User: The target is a DUF3828 domain-containing protein: MKQSLMLALCAASLAGCLNSPAGAEPCSAPDPALLQSTWQSFRTATLAGQPEQAARYHKFPLQLLPPMDGTQPLKITRPVFIKNYAELFQRGPADTEISLLTAMKKSGGKEYIPQTKFDTAKCAFVGPTRIEDYNFVYDKKAGWQIDSIFYGGNDFELAKSAELNR
The starting binder is a nanobody: QVQLVESGGGLVQPGGRLRLSCAASGFTFSYFKMQWYRQSPGTERELVAAISHSGAATDYGDSVKGRFTISRDNAKTTVYLEMNSLKPEDTATYYCSAKLSSVTYWGRGTQVTVSS

In silico complex, binder last:
Amino acid sequence: MKQSLMLALCAASLAGCLNSPAGAEPCSAPDPALLQSTWQSFRTATLAGQPEQAARYHKFPLQLLPPMDGTQPLKITRPVFIKNYAELFQRGPADTEISLLTAMKKSGGKEYIPQTKFDTAKCAFVGPTRIEDYNFVYDKKAGWQIDSIFYGGNDFELAKSAELNR
Amino acid sequence: QVQLVESGGGLVQPGGRLRLSCAASGFTFSYFKMQWYRQSPGTERELVAAISHSGAATDYGDSVKGRFTISRDNAKTTVYLEMNSLKPEDTATYYCSAKLSSVTYWGRGTQVTVSS
């Protein structure tokens, strides 16, 4: 009767447990409206001047991308973002550059929301996703997040100095 | 130093065509939306055409839609305006502009005159 016990052990090898558990997450596109609703919520937090709320829409370390040739991006952490929020995003220079807050006020909610393409085989969006100066990436768990921002050149050296003196 | 240098303006008869160019330097061109504006004496500048940083999206003023085409070449750091079926009301100084939300650069302009 030893073969029946070995067959019972093979049956008890959880062959019936090869049915996929209900916890497997299907790969499907998020709600097409999610990017627009994320943008509007981020816009609201930004206009309210709430650093902790605004930080929720970013992937850290956040890259600040300077407009001038040959200048390297600055990576900032969440604590640096929150502590220096007014200096980084609300203070405007005196010349051809304005703060990102002022720019968001001027665009007045008329910002272009790009169409997106989702590749279900790769479980990822195709190509870059950009609204105004903000570059978005998608994460299945966190949703849309800003991972980099095109950042005014006059304030870049001040942002670099603030990071070093945090 | 940032430069935007327009060229290709001139005198042309109604129904004619012109191609404007705007050569850019001193900044990371591929980050910027590019625009053409125009201005006649006694009027405000008006948007003629816009093209996204990648070239994937374009927009036009109502009066030029279907006649003008904006394009860009990021490798040559140049934006173009093809102007067809020109009318006397297209007479203006045409300006190239490079725009981020927080930064705007302007060229010096090039004159386009449409006259018989």
Where do they meet?

Model: Mainly at target loops around P67, I98, D133 and G152, and at strand residues R130 and F150. The binder's CDR1 lies against the P67 loop, H53 in CDR2 meets target R130, and CDR3 reaches target I98, D133 and F150. Numbering is sequential along each chain, not an antibody scheme. All structures and outcomes here are computed, with no experimental confirmation.

User: T28→R in the binder: good idea or bad idea for binding?

Model: Good idea; predicted affinity rises sharply. In CDR1, T28 hydrogen-bonds to target P67 and D69. Arginine keeps the backbone pairing with P67, packs against it, and bonds to the backbones of target P66, M68 and T71, plus the T71 side chain. Binder G26 and F27 take over bonding to D69, and binder Y31 gains contact with P67. A long side chain with several donors probably suits this loop's carbonyls. R28 enters the parent sequence.

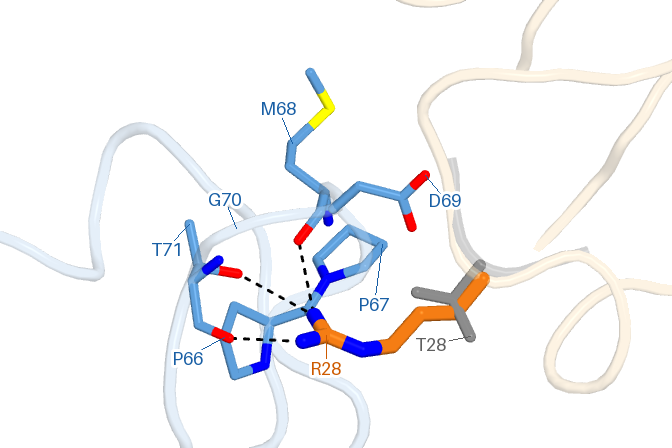
T28→R beside target P66 to T71, with the old side chain gray, the new one orange and target residues blue. Here and below, any dashes link polar atoms that lie close in one sampled model; the text counts only contacts that most of the models share.

User: True or false: binder L100→Y would boost affinity.

Model: False; predicted affinity falls steeply. This CDR3 leucine rests against target F150. With tyrosine, the binder has no reliable placement, so contacts cannot explain the loss, though the larger ring may not fit. Leucine stays.

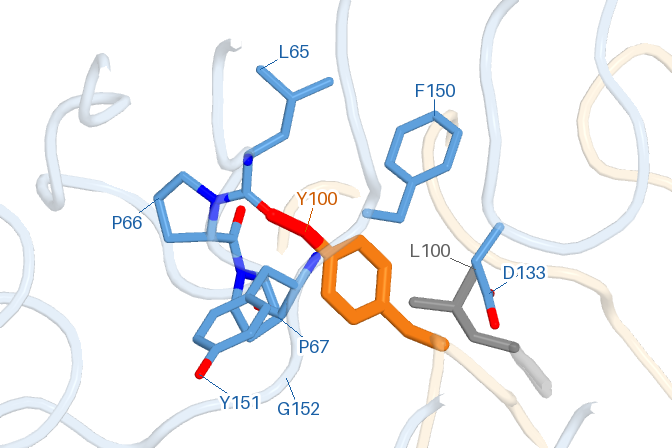
L100→Y with target P67, D133 and F150.

User: Can S101→H be regarded as beneficial for engaging the target?

Model: No, it is predicted to be detrimental. S101 in CDR3 hydrogen-bonds to target E132 and D133. Histidine keeps the E132 bond and its own backbone bond to D133, and packs against both acids and target A103. However, the side-chain bond to D133 goes, as does binder R28's packing against P67. The small hydroxyl seems to fit better, and serine is kept.

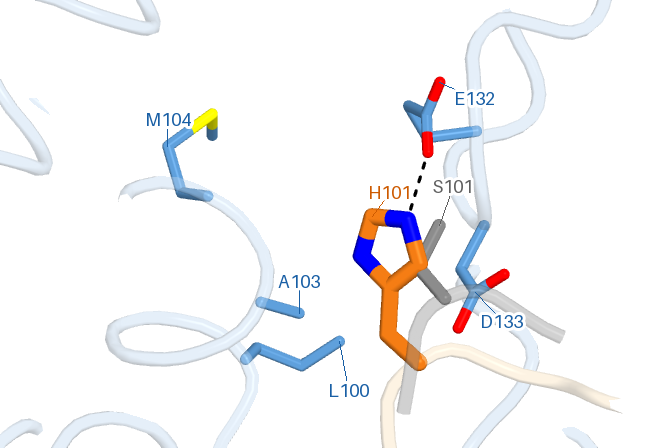
S101→H with target A103, E132 and D133.

User: Thinking about S102→E. Worth it?

Model: Probably, yes. A gain in binding is predicted. In the parent sequence, this CDR3 serine pairs backbones with target I98, packs against it and bonds to D133. Glutamate instead lies against target S99, L100 and G152 and hydrogen-bonds to the G152 backbone. Binder L100 gains contact with P67, while S101 loses its E132 bond. Glutamate's reach may let it both pack and accept a backbone hydrogen bond. E102 joins R28 in the parent sequence.

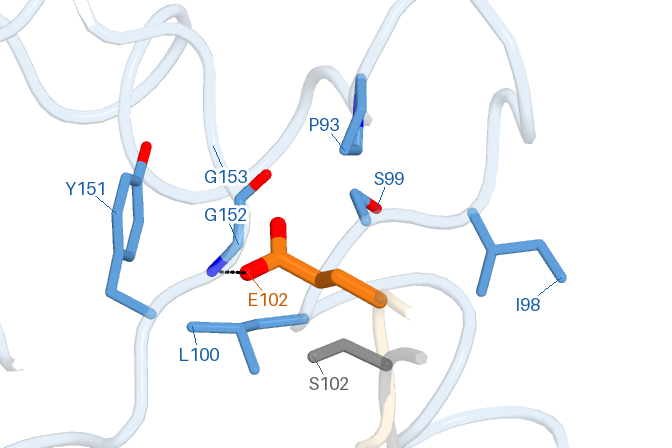
S102→E with target I98, S99, L100 and G152.

User: Is binding better after R28→K, or not?

Model: Not better; predicted binding is about unchanged. Lysine preserves the contacts with target P66, P67 and T71 but loses the M68 bond. Binder G26 adds a bond to D69, and E102 one to the G153 backbone. Another long, positive donor apparently serves this loop equally well, but the parent sequence keeps arginine.

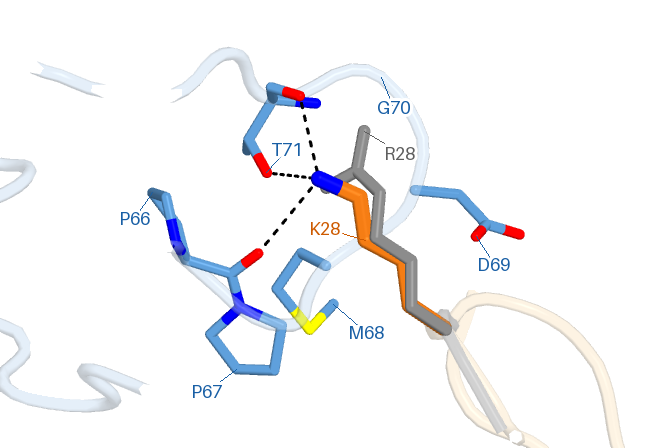
R28→K beside target P66 to T71.

User: Binder L100→F: good idea or bad?

Model: Bad idea; modelled binding drops heavily. Leucine now touches both target P67 and F150, whereas phenylalanine meets target P128 in a different binding orientation. Since this ring lacks a hydroxyl, polarity alone is unlikely to explain the tyrosine result. The variant is discarded.

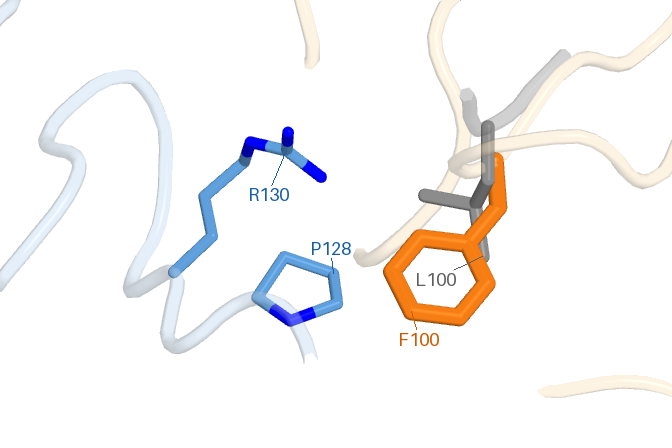
L100→F with target P128 and R130, the old binder laid onto the new pose.

User: True or false: F32→I would raise affinity.

Model: False; computed affinity goes down. F32 in CDR1 packs against target P67. Isoleucine finds no lasting contact, and the binder sits differently. Aromatic faces often pair well with proline rings, which a branched aliphatic chain may not reproduce. F32 stays.

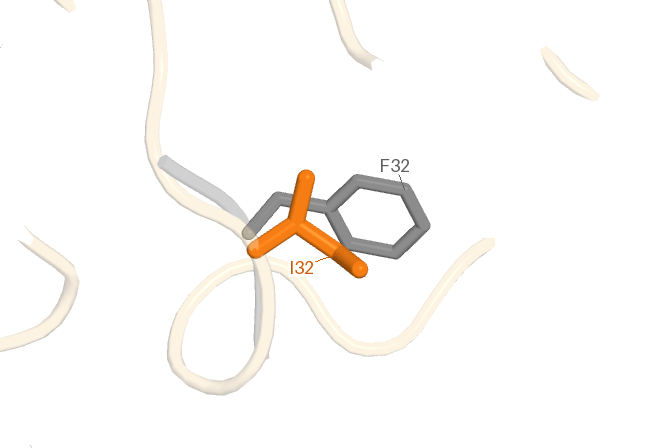
F32→I, the old binder laid onto the new pose, with no target residue near enough to draw.

User: Can binder L100→I be considered beneficial?

Model: No, it is predicted to be strongly detrimental. Leucine's packing against target P67 and F150 gives way to a complex too uncertain to interpret. Isoleucine is equally large and similarly hydrophobic but branches nearer the backbone, which suggests that exact shape matters. Leucine is retained.

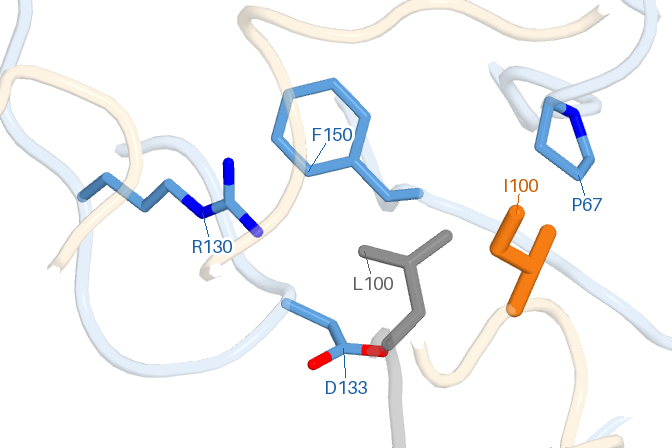
L100→I laid onto the earlier pose, with target P67, R130, D133 and F150.

User: Is S101→R worth making?

Model: Probably not; binding is predicted to fall a long way. Serine's hydrogen bonds to target D133 give way to a salt bridge, packing against target L100, A103 and D133, and a bond to the F150 backbone. Meanwhile, binder E102 trades target S99 and L100 for I98, and R28 loses its bond to the T71 side chain. As with histidine, extra bulk seems to disturb other contacts, here despite complementary charge. S101 remains.

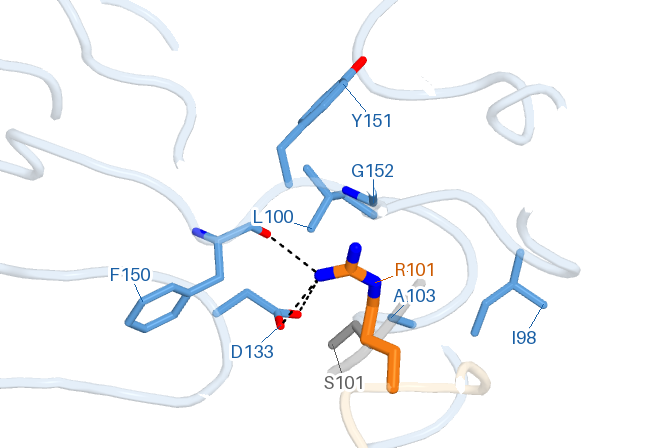
S101→R with target L100, A103, D133 and F150.

User: Is binding better after R28→I?

Model: No, it is predicted to be worse. Arginine's bonds to the P67 loop disappear, and the repositioned binder puts isoleucine against target Y112. A hydrocarbon side chain cannot donate hydrogen bonds, which plausibly explains the loss. R28 stays.

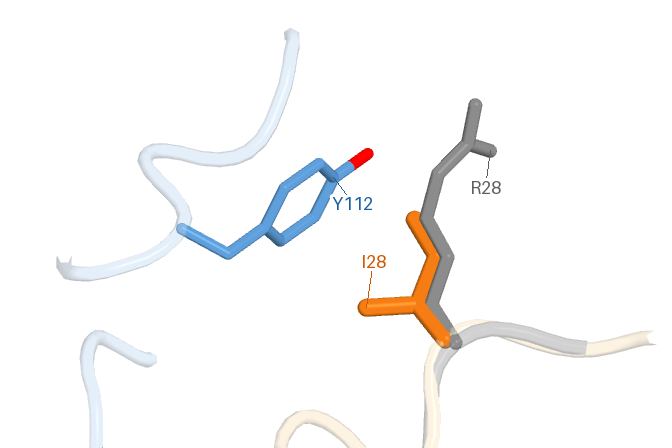
R28→I with target Y112, the old binder laid onto the new pose.

User: F32→Y: good idea or bad idea?

Model: Bad idea; predicted binding drops. The contact with target P67 is lost, the binder shifts, and tyrosine has no consistent partner. An aromatic ring alone appears insufficient, perhaps because the added hydroxyl is hard to accommodate. The replacement is not kept.

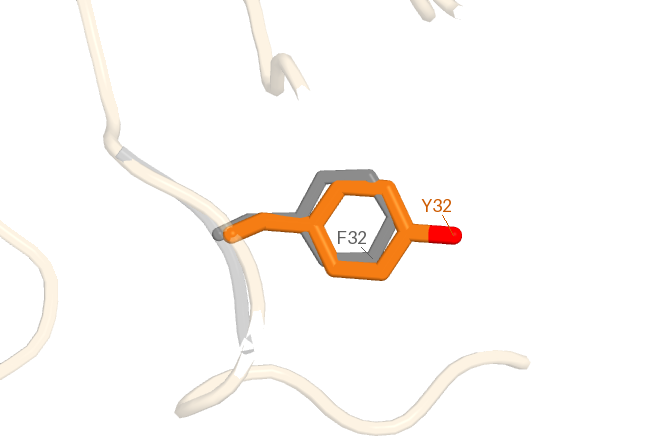
F32→Y, the old binder laid onto the new pose, with no target residue near enough to draw.

User: True or false: F32→L would strengthen binding.

Model: False; binding is expected to weaken. Leucine also loses target P67 and makes no stable contact in an altered complex. Together, these replacements suggest a need for a flat, wholly nonpolar ring, and phenylalanine remains.

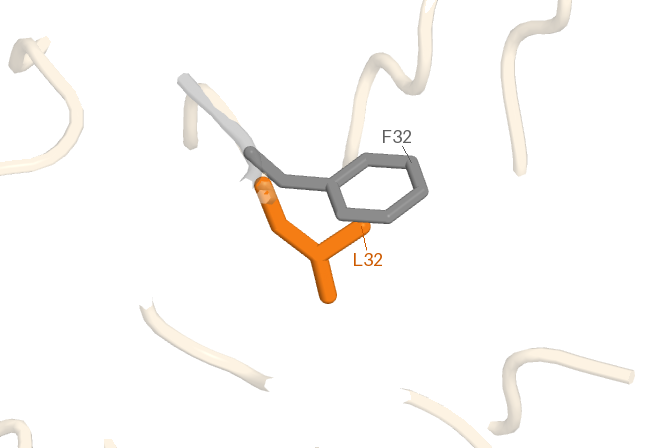
F32→L, the old binder laid onto the new pose, with no target residue near enough to draw.

User: Can R28→T be regarded as beneficial with E102 present?

Model: No, restoring threonine is predicted to be detrimental. It does not recover its original loop contacts: the binder docks differently, with T28 against target Y112. E102 apparently cannot hold the arrangement without a long donor at position 28, so arginine stays.

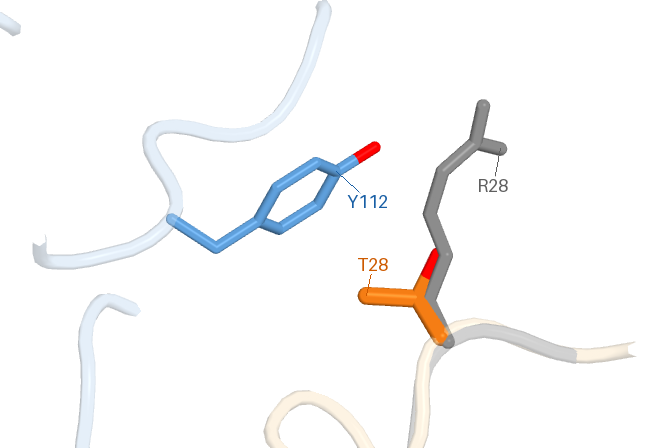
R28→T with target Y112, the old binder laid onto the new pose.

User: Thinking about L100→R for the binder. Worth it?

Model: Probably not; a large loss of binding is predicted. The binder moves, and arginine replaces leucine's contacts at target P67 and F150 with nothing persistent. A long, charged group is presumably ill suited to that nonpolar patch. L100 is kept.

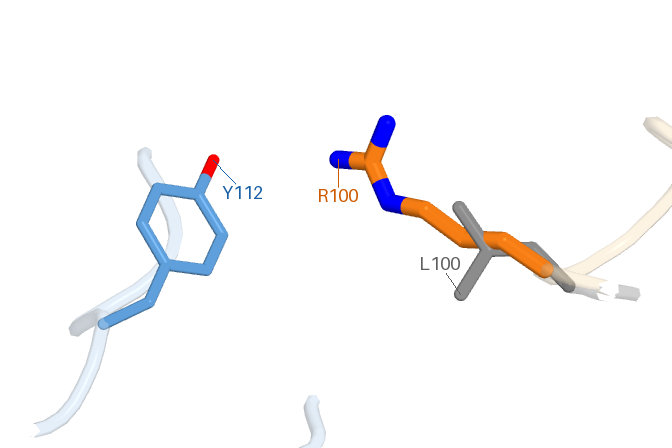
L100→R with target Y112, the old binder laid onto the new pose.

User: Is binding better after Y105→I, or not?

Model: Not better; the prediction is essentially level. Y105 in CDR3 only grazes target P67 and M68, and isoleucine just brushes M68. Binder F27 replaces V2 in packing against M68. The position looks peripheral, and the parent sequence keeps tyrosine.

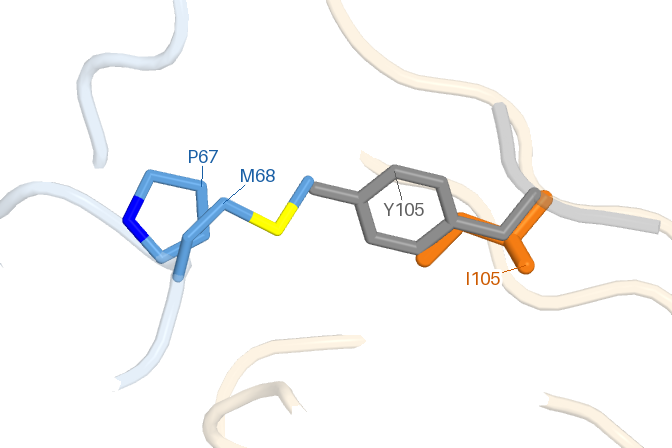
Y105→I with target P67 and M68.

User: S30→N: good idea or bad?

Model: Neither, really. Predicted binding holds steady. At this CDR1 position, serine and asparagine both make only marginal contact with target R130, so there is probably little to gain or lose. Serine stays.

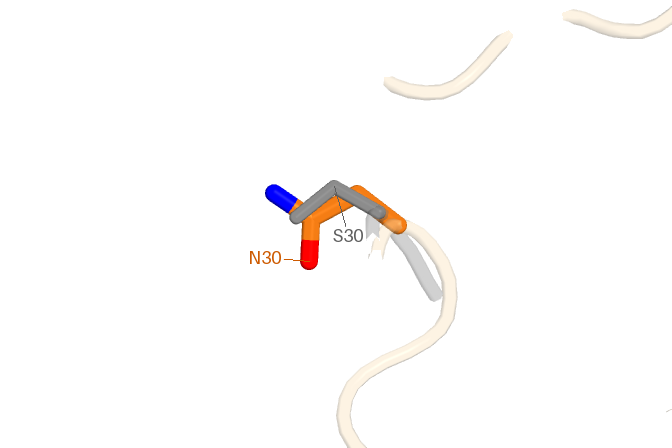
S30→N, with no target residue near enough to draw.

User: Which design comes out best, and what does this target want?

Model: T28→R + S102→E is predicted to bind far better than the start, with moderate confidence in its interface. Its sequence is: QVQLVESGGGLVQPGGRLRLSCAASGFRFSYFKMQWYRQSPGTERELVAAISHSGAATDYGDSVKGRFTISRDNAKTTVYLEMNSLKPEDTATYYCSAKLSEVTYWGRGTQVTVSS

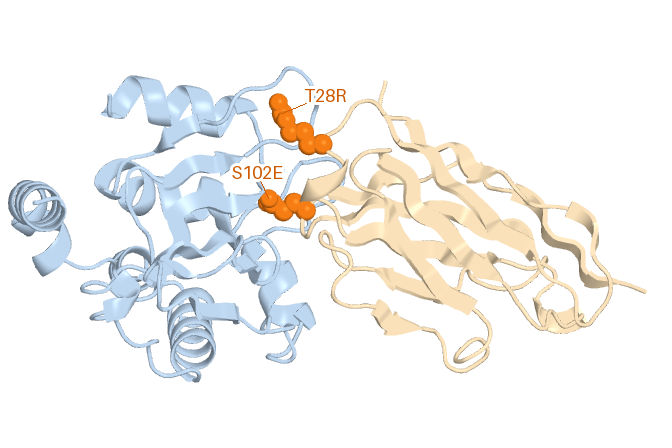
The whole final complex, target pale blue and binder pale orange, with R28 and E102 as orange spheres.

The predictions favor a long, positive hydrogen-bond donor at binder position 28, arginine or lysine, facing the backbone of the target's P66 to T71 loop. They also favor closely fitted nonpolar packing: binder F32 against target P67, and binder L100 against P67 and F150. Binder Y31 shares that patch and H53 meets target R130, though no variant tests either.

In CDR3, they favor a small serine at 101 bonding to target D133, and glutamate at 102 reaching the target's G152 backbone. Positions 30 and 105 each tolerate the one replacement tried. The predictions argue against short, branched residues at 28, bulky ones at 101, and even conservative replacements of binder F32 or L100.